# A nanobody against a Bacteroidota HxlR-type helix-turn-helix protein

The most distinctive residue of this site is a leucine in a loop between two strands, a hydrophobic spot on a surface rich in arginine and lysine. It belongs to the target, an HTH hxlR-type domain-containing protein from Bacteroidota. The binder was a 115-residue nanobody, numbered here sequentially along its chain.

Target sequence: MSRIKETSTNFENKNFILSECNETFAISVIRGQWTLLLCCQISLGKKRFSELRTAIPNITDRMLAHELKRMEQNKLITRTVYKEVPLRVEYELTSIAKELIPILEELGAWGKRHRGEIAHNQMSK

Starting nanobody: QVQLVESGGGLVQAGGSLRLSCAASGFDLDPYDSAWYRQAPGKEREWVAAIDGDGDETKYADSVKGRFTISRDNAKNTVYLQMNSLKPEDTAVYYCYVESSDGYWGQGTQVTVSA

The two are predicted to dock like this:
């Protein structure tokens, strides 16, 4: 009878949580200071770096580039380079990310219904 | 002020090599895609190579693939084009382009490849 011998407790705990809780995995994909806002802006038709930069006044160029790279790695967006004069780069939601849009709308609706109660407690003076 | 300055052009015999540089001042290249273009006399400007902001992804026109290498050094705020195995067909003015919010071109540097 073989025994499970190789254990890295931290490694095993991370893999267990991600493999056993789909909600935790989903949050890990969309988690980020700007991820949901960028999904929203791209869904509204913004496609260019400059359009997204303008739509989110508090984001820096470095933060925007980093977040777009992360979203591409997580398959939430595709990046298309058109070899034109001058170069044109466009971002679009993937089908996976488009499935998220109605889910995020329902999450927003929940937030709207409960903001007063939740925010009131957090604003205690 | 924003400025892109290409350098490294010149006259070279076929089979030779040149390294072009595109140095940026007045802004950081770091977050932006960059590209090299070229324009031969009497022809339209054409795309040659592109590199993303952190250097992870490069792309090349079929006519230069395997001979040219685009690279960047963000600490020096510079994009490079290493051109090997040069051919007379590579003779052109080479331009650097940065895909920033406003888009920016360099002034160009002449490359001439003699038979």
């Amino acid at each position: 009878m073989s025994r499970i011998k190789e254990t890295s407790t931290n490694f095993e705990n991370k893999n267990f949580i991600l493999s056993e809780c789909n909600e935790t995995f989903a949050i890990s994909v969309i988690r980020g200071q700007w991820t949901l806002l960028l999904c929203c802006q791209i869904s509204l038709g913004k496609k260019r770096f400059s359009e997204l930069r303008t739509a989110i006044p508090n984001i820096t160029d470095r933060m925007l580039a980093h977040e777009l790279k992360r979203m591409e790695q997580n398959k939430l967006i595709t990046r298309t380079v058109y070899k034109e004069v001058p170069l044109r780069v466009e971002y679009e939601l993937t089908s996976i990310a488009k499935e998220l849009i109605p889910i995020l709308e329902e999450l927003g609706a929940w937030g709207k219904r409960h903001r007063g109660e939740i925010a009131h407690n957090q604003m205690s003076k | 002020q924003v400025q892109l300055v290409e350098s490294g052009g010149g006259l070279v015999q076929a089979g030779g090599s040149l390294r072009l540089s595109c140095a940026a001042s007045g802004f950081d290249l770091d977050p932006y895609d960059s590209a090299w273009y070229r324009q031969a006399p009497g022809k339209e400007r054409e795309w040659v190579a592109a590199i993303d902001g952190d250097g992870d992804e490069t792309k090349y026109a079929d006519s230069v693939k395997g001979r040219f290498t685009i690279s960047r050094d963000n600490a020096k705020n510079t994009v490079y084009l290493q051109m090997n195995s040069l051919k007379p067909e590579d003779t052109a003015v080479y331009y650097c382009y940065v895909e920033s919010s406003d888009g920016y071109w360099g002034q160009g540097t002449q490359v001439t490849v003699s038979a």

That leucine, Leu87, and its loop lay against the binder's framework and CDR3. Acidic binder residues faced the target's Arg62 and Lys69 in the helical region, Arg79 on a strand and Arg48 in a loop. All structures, and all judgments of whether binding rose, fell or held, were computed rather than measured.

## Candidate 1: D52G

The binder's Asp52, in CDR2, formed a salt bridge with the target's Lys69. Taken alone, D52G was predicted to bind less tightly than the current lead, the starting design. The variant could not be placed reliably, so the lost charge and glycine's extra flexibility both remained possible causes.

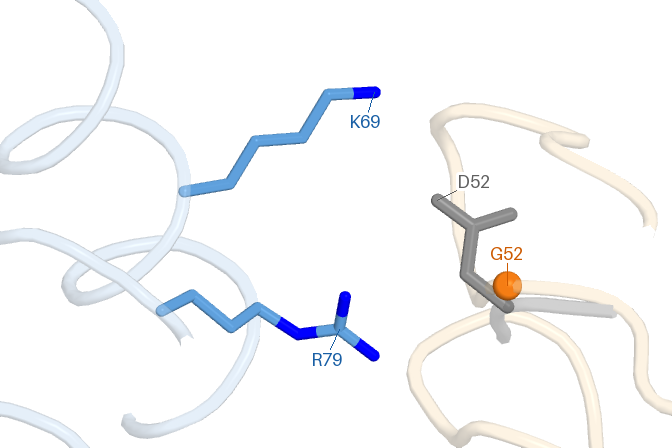
D52G near the target's Lys69 and Arg79, with the old side chain gray, the new one orange and target residues blue. Each close-up shows one of several predicted models, with close polar atoms joined by dashes; only those that persist from model to model count as bonds in the text.

## Candidate 2: G53P

Next door, Gly53 had no stable contact with the target. With G53P, predicted affinity was much higher, and this became the current lead. Pro53 only grazed the target's Arg79, while the binder's Asp28 gained a salt bridge to Arg62. Proline restricts the backbone, so it may have held CDR2 in a shape suited to binding.

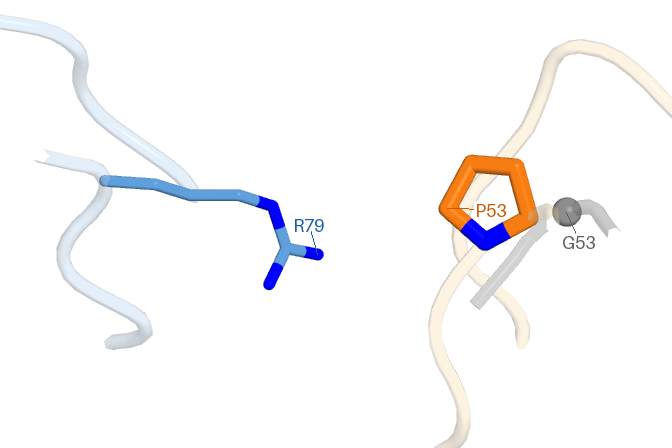
G53P beside the target's Arg79.

## Candidate 3: A35Y

Ala35, in CDR1, rested against the target's Leu87. Set against the current lead, A35Y was far inferior in modelled binding and was dropped. No dependable complex emerged, but a tyrosine ring plausibly needed more room than Leu87 left it.

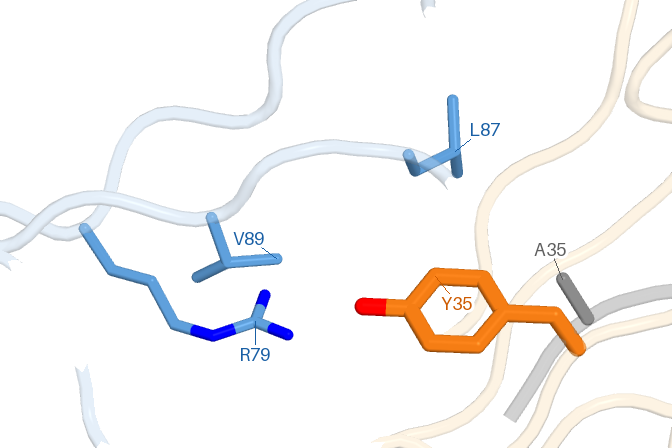
A35Y with the target's Arg79, Leu87 and Val89.

## Candidate 4: E57D

Glu57, in CDR2, paired with the target's Arg79. The model indicated improved binding for E57D, which was carried forward. Asp57 kept the same salt bridge with one methylene fewer. The contacts did not explain the gain, though a shorter side chain may lose less freedom on binding.

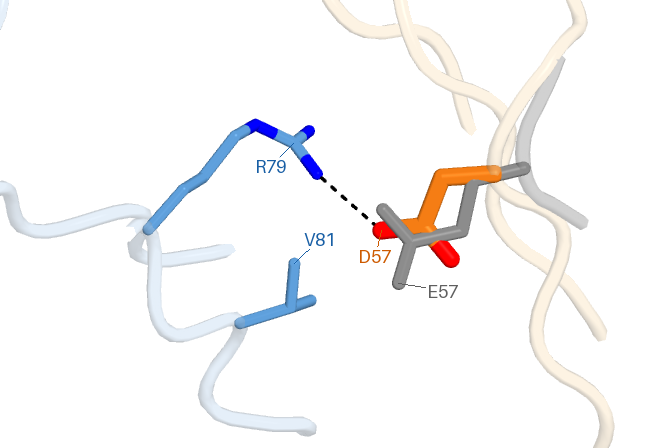
E57D with the target's Arg79 and Val81.

## Candidate 5: Y32L/S34V/D52S

In CDR1, Tyr32 lay against the target's Phe49 and Asp61 and hydrogen-bonded to the latter, while Ser34 brushed Leu87. Asp52 bridged to Lys69. The predicted outcome was a loss of affinity, and the current lead stood.

Leu32 kept Phe49 but lost Asp61, Val34 made no lasting contact, and Ser52 only skimmed Arg79. The binder's Ala35 gained packing against Leu87. Losing the tyrosine's hydrogen bond was a plausible cost, but the three edits could not be separated.

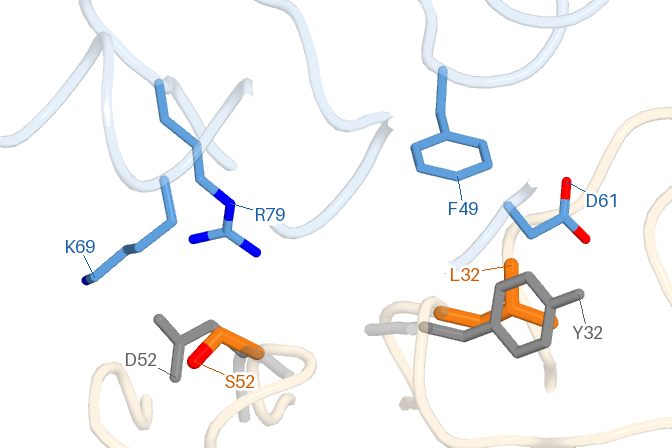
Y32L and D52S with the target's Phe49, Asp61, Lys69 and Arg79.

## Candidate 6: D57G

Asp57 held its salt bridge to the target's Arg79. On its own, D57G was expected to bind far less tightly than the current lead and was discarded. Gly57 had no persistent contact, suggesting that the carboxylate mattered and that shortening helped only while the charge remained.

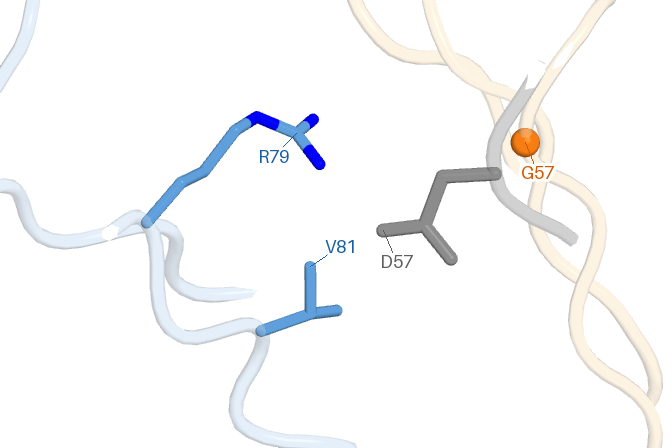
D57G with the target's Arg79 and Val81.

## Candidate 7: Y32M

Tyr32, the partner of the target's Phe49 and Asp61, was now edited alone. Computed affinity for Y32M was much lower, leaving the current lead in place. The binding geometry was too uncertain to interpret. Like leucine, however, methionine lacks both the ring and the hydroxyl that probably suited this mixed aromatic and acidic patch.

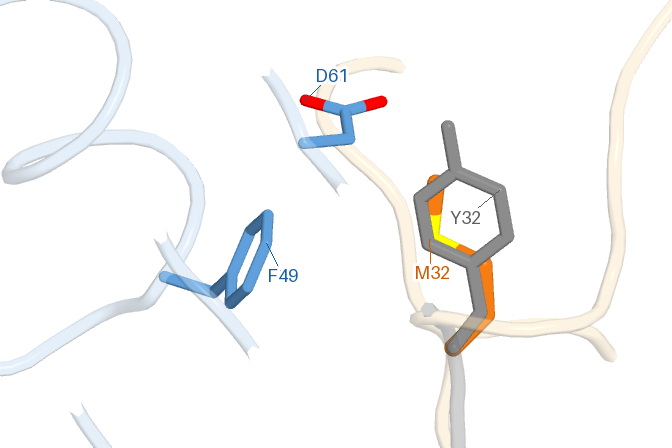
Y32M with the target's Phe49 and Asp61.

## Candidate 8: D57Y

This edit put an aromatic ring in place of Asp57, the partner of the target's Arg79. Compared with the current lead, D57Y was inferior in predicted binding and was not kept. Tyr57 made only glancing contact with Arg79 and Val81, and the binder's Lys59 lost its packing on Val81. Bulk apparently could not replace the ion pair.

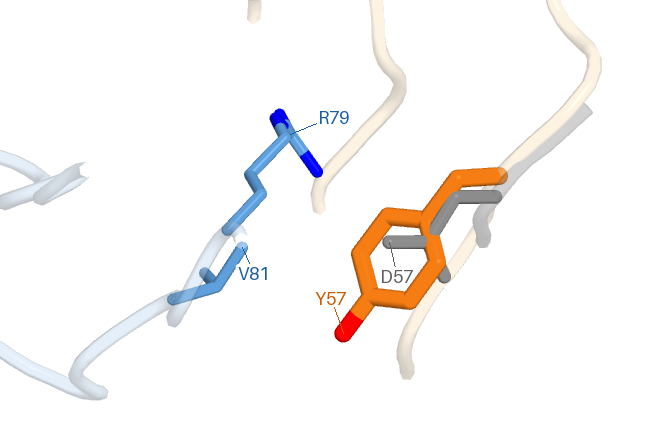
D57Y with the target's Arg79 and Val81.

## Candidate 9: P31R

Pro31, in CDR1, sat against the target's Asp61 and Arg62. The model showed severely impaired binding for P31R, and it was rejected. Arg31 touched both residues but brought its positive charge close to Arg62. The binder's Asp28 lost its bridge to that arginine, although Ala35 gained packing on Leu87. Repulsion was a likely cause, perhaps compounded by losing proline's rigidity.

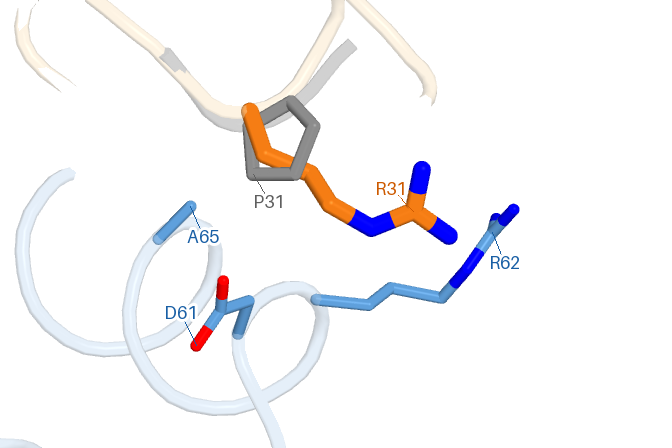
P31R with the target's Asp61, Arg62 and Ala65.

## Candidate 10: D28T

Asp28, in CDR1, was salt-bridged to the target's Arg62. For D28T, the prediction was essentially no change in affinity, and the current lead stayed. Thr28 only brushed Arg62. The bridge therefore seemed dispensable, perhaps because the binder's Asp30 also paired with that arginine, and it was unlikely to explain the earlier gain from G53P.

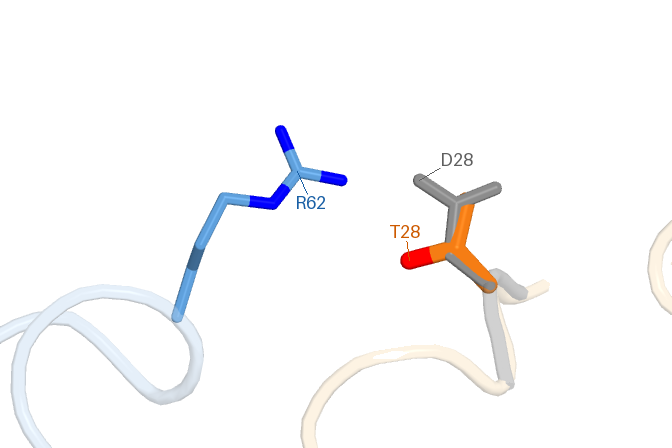
D28T beside the target's Arg62.

## Candidate 11: E99D

Glu99, in CDR3, formed a salt bridge with the target's Arg48. As a single edit, E99D was expected to bind more tightly, and it became the current lead. Yet Asp99 lost the bridge and only lightly touched Arg48, Leu87 and Val89. The contacts left the gain unexplained, although a smaller residue may have fitted more easily beside the target's loop.

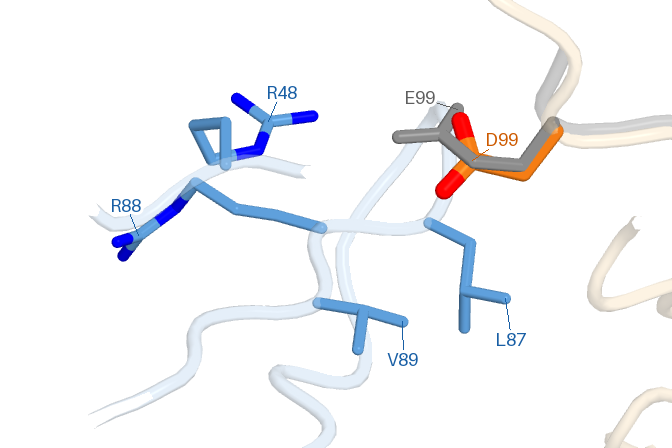
E99D with the target's Arg48, Leu87, Arg88 and Val89.

## Candidate 12: D33E

Asp33, in CDR1, bridged to the target's Arg79 and lay against Val89. Predicted affinity for D33E was lower, so aspartate stayed. Glu33 preserved both interactions and added Leu87, while the binder's Arg45 gained packing on Val85. These contacts did not account for the decline; the longer chain may have been strained in this space.

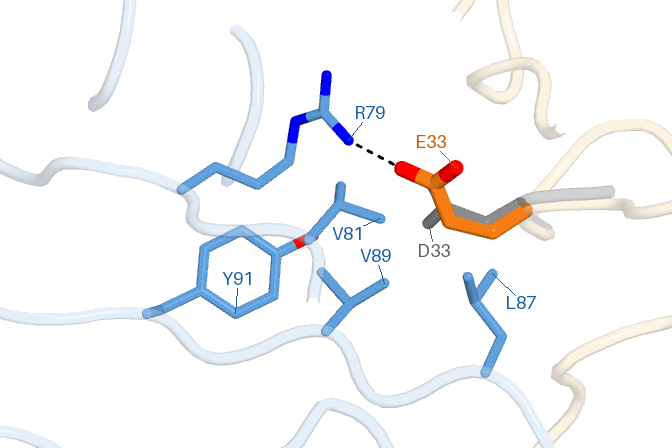
D33E with the target's Arg79, Val81, Leu87, Val89 and Tyr91.

## Candidate 13: D30E

Asp30, in CDR1, paired with the target's Arg62. Against the current lead, D30E was about equal in modelled binding and was not adopted. Glu30 kept the bridge, and the binder's Asp54 gained one to Lys69. Arg62 seemed able to accommodate either length of acid.

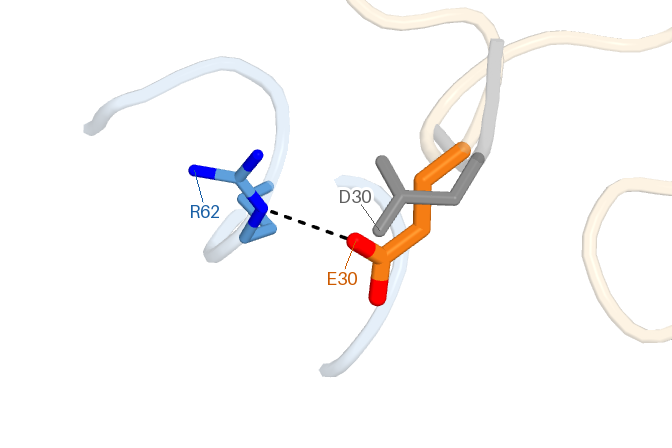
D30E beside the target's Arg62.

## Candidate 14: D33G/D52E/S101I

Asp33 engaged the target's Arg79 and Val89, Asp52 paired with Lys69, and Ser101 in CDR3 just reached Phe49 and Ser50. The model gave greatly impaired binding for the combination, which was set aside. It yielded no trustworthy arrangement of the complex. Removing an acid from Arg79 was a reasonable suspect, given position 57, but no edit was isolated.

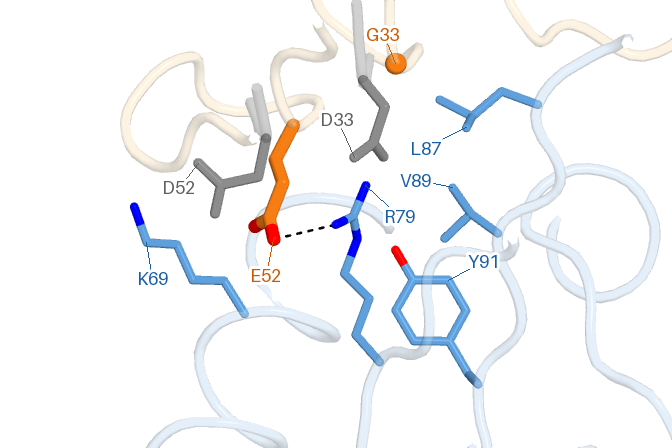
D52E and D33G with the target's Lys69, Arg79, Leu87, Val89 and Tyr91.

## Candidate 15: D28P

Proline replaced Asp28, which bridged to the target's Arg62. The predicted result for D28P was little or no change in affinity, and the current lead was retained. Pro28 leaned against Arg62 without an ion pair, again suggesting that this position did not need a charge.

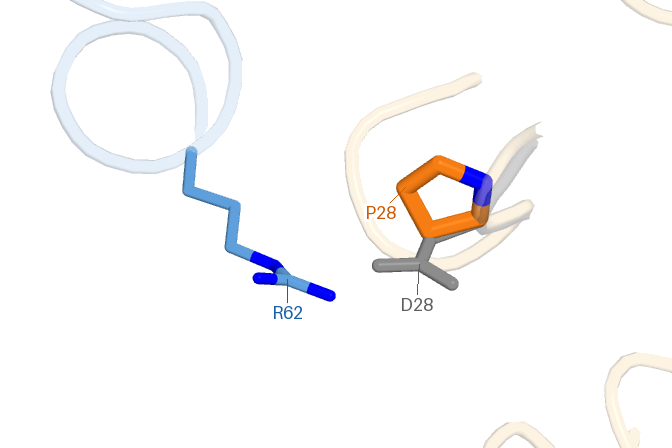
D28P beside the target's Arg62.

## Candidate 16: D99Y

Asp99 made only light contact with the target's Arg48, Leu87 and Val89. By itself, D99Y was predicted to bind less tightly and was not kept. Tyr99 nevertheless pressed against Leu87, Arg88 and Val89 and hydrogen-bonded to the Val89 backbone. Those gains may have been outweighed by crowding or by the loss of negative charge near Arg48.

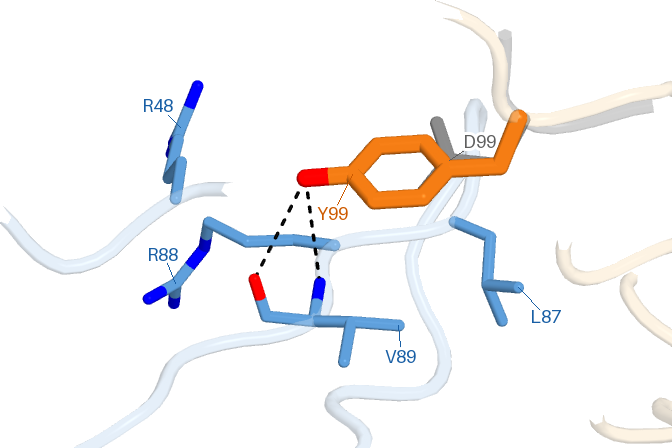
D99Y with the target's Arg48, Leu87, Arg88 and Val89.

## Candidate 17: L29I/D52S/S101I

Leu29, in CDR1, had no consistent target contact. Asp52 bridged to the target's Lys69, and Ser101 grazed Phe49 and Ser50. Computed affinity for this combination was higher, making it the current lead.

Ile29 stayed off the target and Ser52 skimmed Arg79, while Ile101 settled against Phe49, Ser50 and Arg53. The binder's Asp54 gained a bridge to Lys69, perhaps covering for Asp52, and Lys59 lost its packing on Val81. The added hydrophobic contact may have helped, but credit belonged to the set, since D52S and S101I had each appeared in a losing combination.

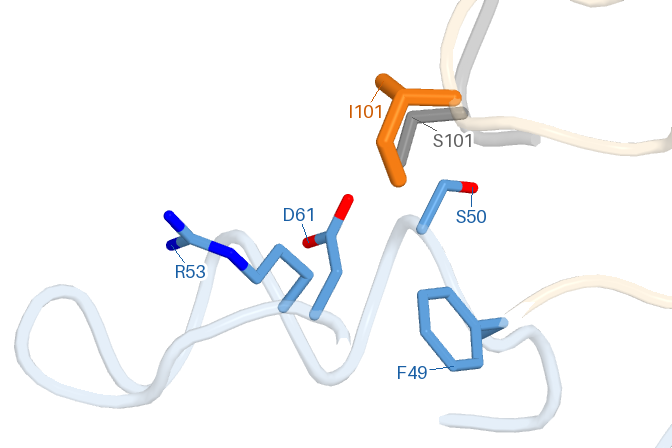
S101I with the target's Phe49, Ser50, Arg53 and Asp61.

## Candidate 18: D28A/Y97F/I101H

Asp28 paired with the target's Arg62. In CDR3, Tyr97 lay against Pro86 and Leu87, and Ile101 against Phe49, Ser50 and Arg53. Predicted binding was about level with the current lead, which stayed.

Ala28 hardly reached Arg62, Phe97 kept the tyrosine's packing, and His101 had no sustained contact. Unless the edits offset one another, neither the Tyr97 hydroxyl nor the Ile101 packing was essential.

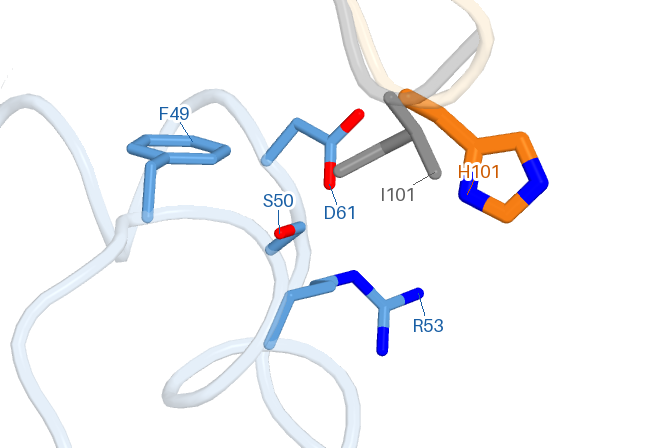
I101H with the target's Phe49, Ser50, Arg53 and Asp61.

## Candidate 19: D54E

Asp54, in CDR2, both packed against and salt-bridged to the target's Lys69. The model showed practically unaltered binding for D54E, and it was not taken up. Glu54 kept the packing but lost the bridge, which perhaps mattered little with the binder's Asp56 also serving Lys69.

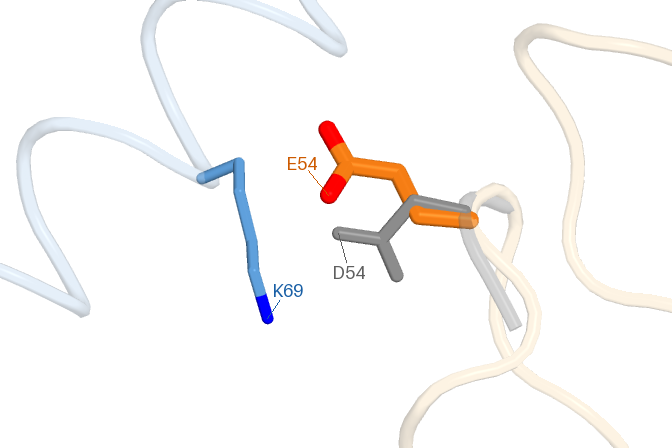
D54E beside the target's Lys69.

## The final design

The best design was candidate 17, carrying L29I/D52S/G53P/E57D/E99D/S101I. It was predicted to bind far better than the starting nanobody, and its interface was modelled with confidence.

Final sequence: QVQLVESGGGLVQAGGSLRLSCAASGFDIDPYDSAWYRQAPGKEREWVAAISPDGDDTKYADSVKGRFTISRDNAKNTVYLQMNSLKPEDTAVYYCYVDSIDGYWGQGTQVTVSA

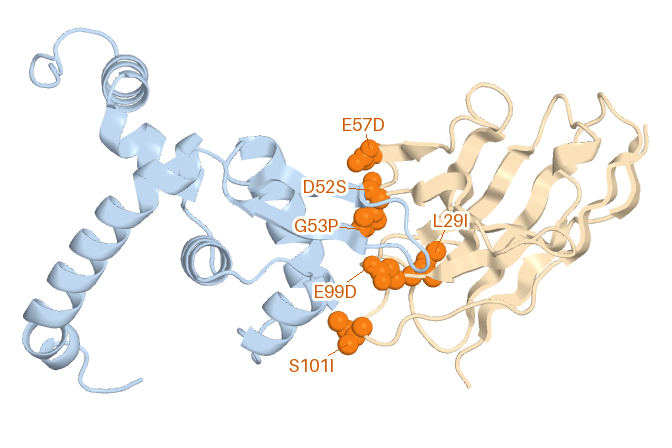
The final complex, with the target pale blue, the binder pale orange and side chains that differ from the start as orange spheres.

## What this target wants from a binder

The predictions favored short acids around the target's Arg79, with aspartate ahead of glutamate at binder positions 33 and 57. They also favored Tyr32 against Phe49 and Asp61, proline at 53, and a compact acid at 99. Arg62 and Lys69 had acidic partners too, but seemed more forgiving: position 28 tolerated neutral residues, and 30 and 54 accepted either acid.

The target's loop from Lys83 to Leu87 was held mainly by the binder's aromatic Tyr37, Trp47, Tyr97 and Trp105, of which only Tyr97 was varied. Isoleucine at 101 packed beside Phe49, though its own contribution remained unproven.

The predictions disfavored bulky rings at 35, 57 and 99, arginine at 31 beside the target's Arg62, methionine at 32, and glycine at 52 or 57. Extra contacts alone did not ensure better predicted binding, and side-chain length and charge were the more useful guides.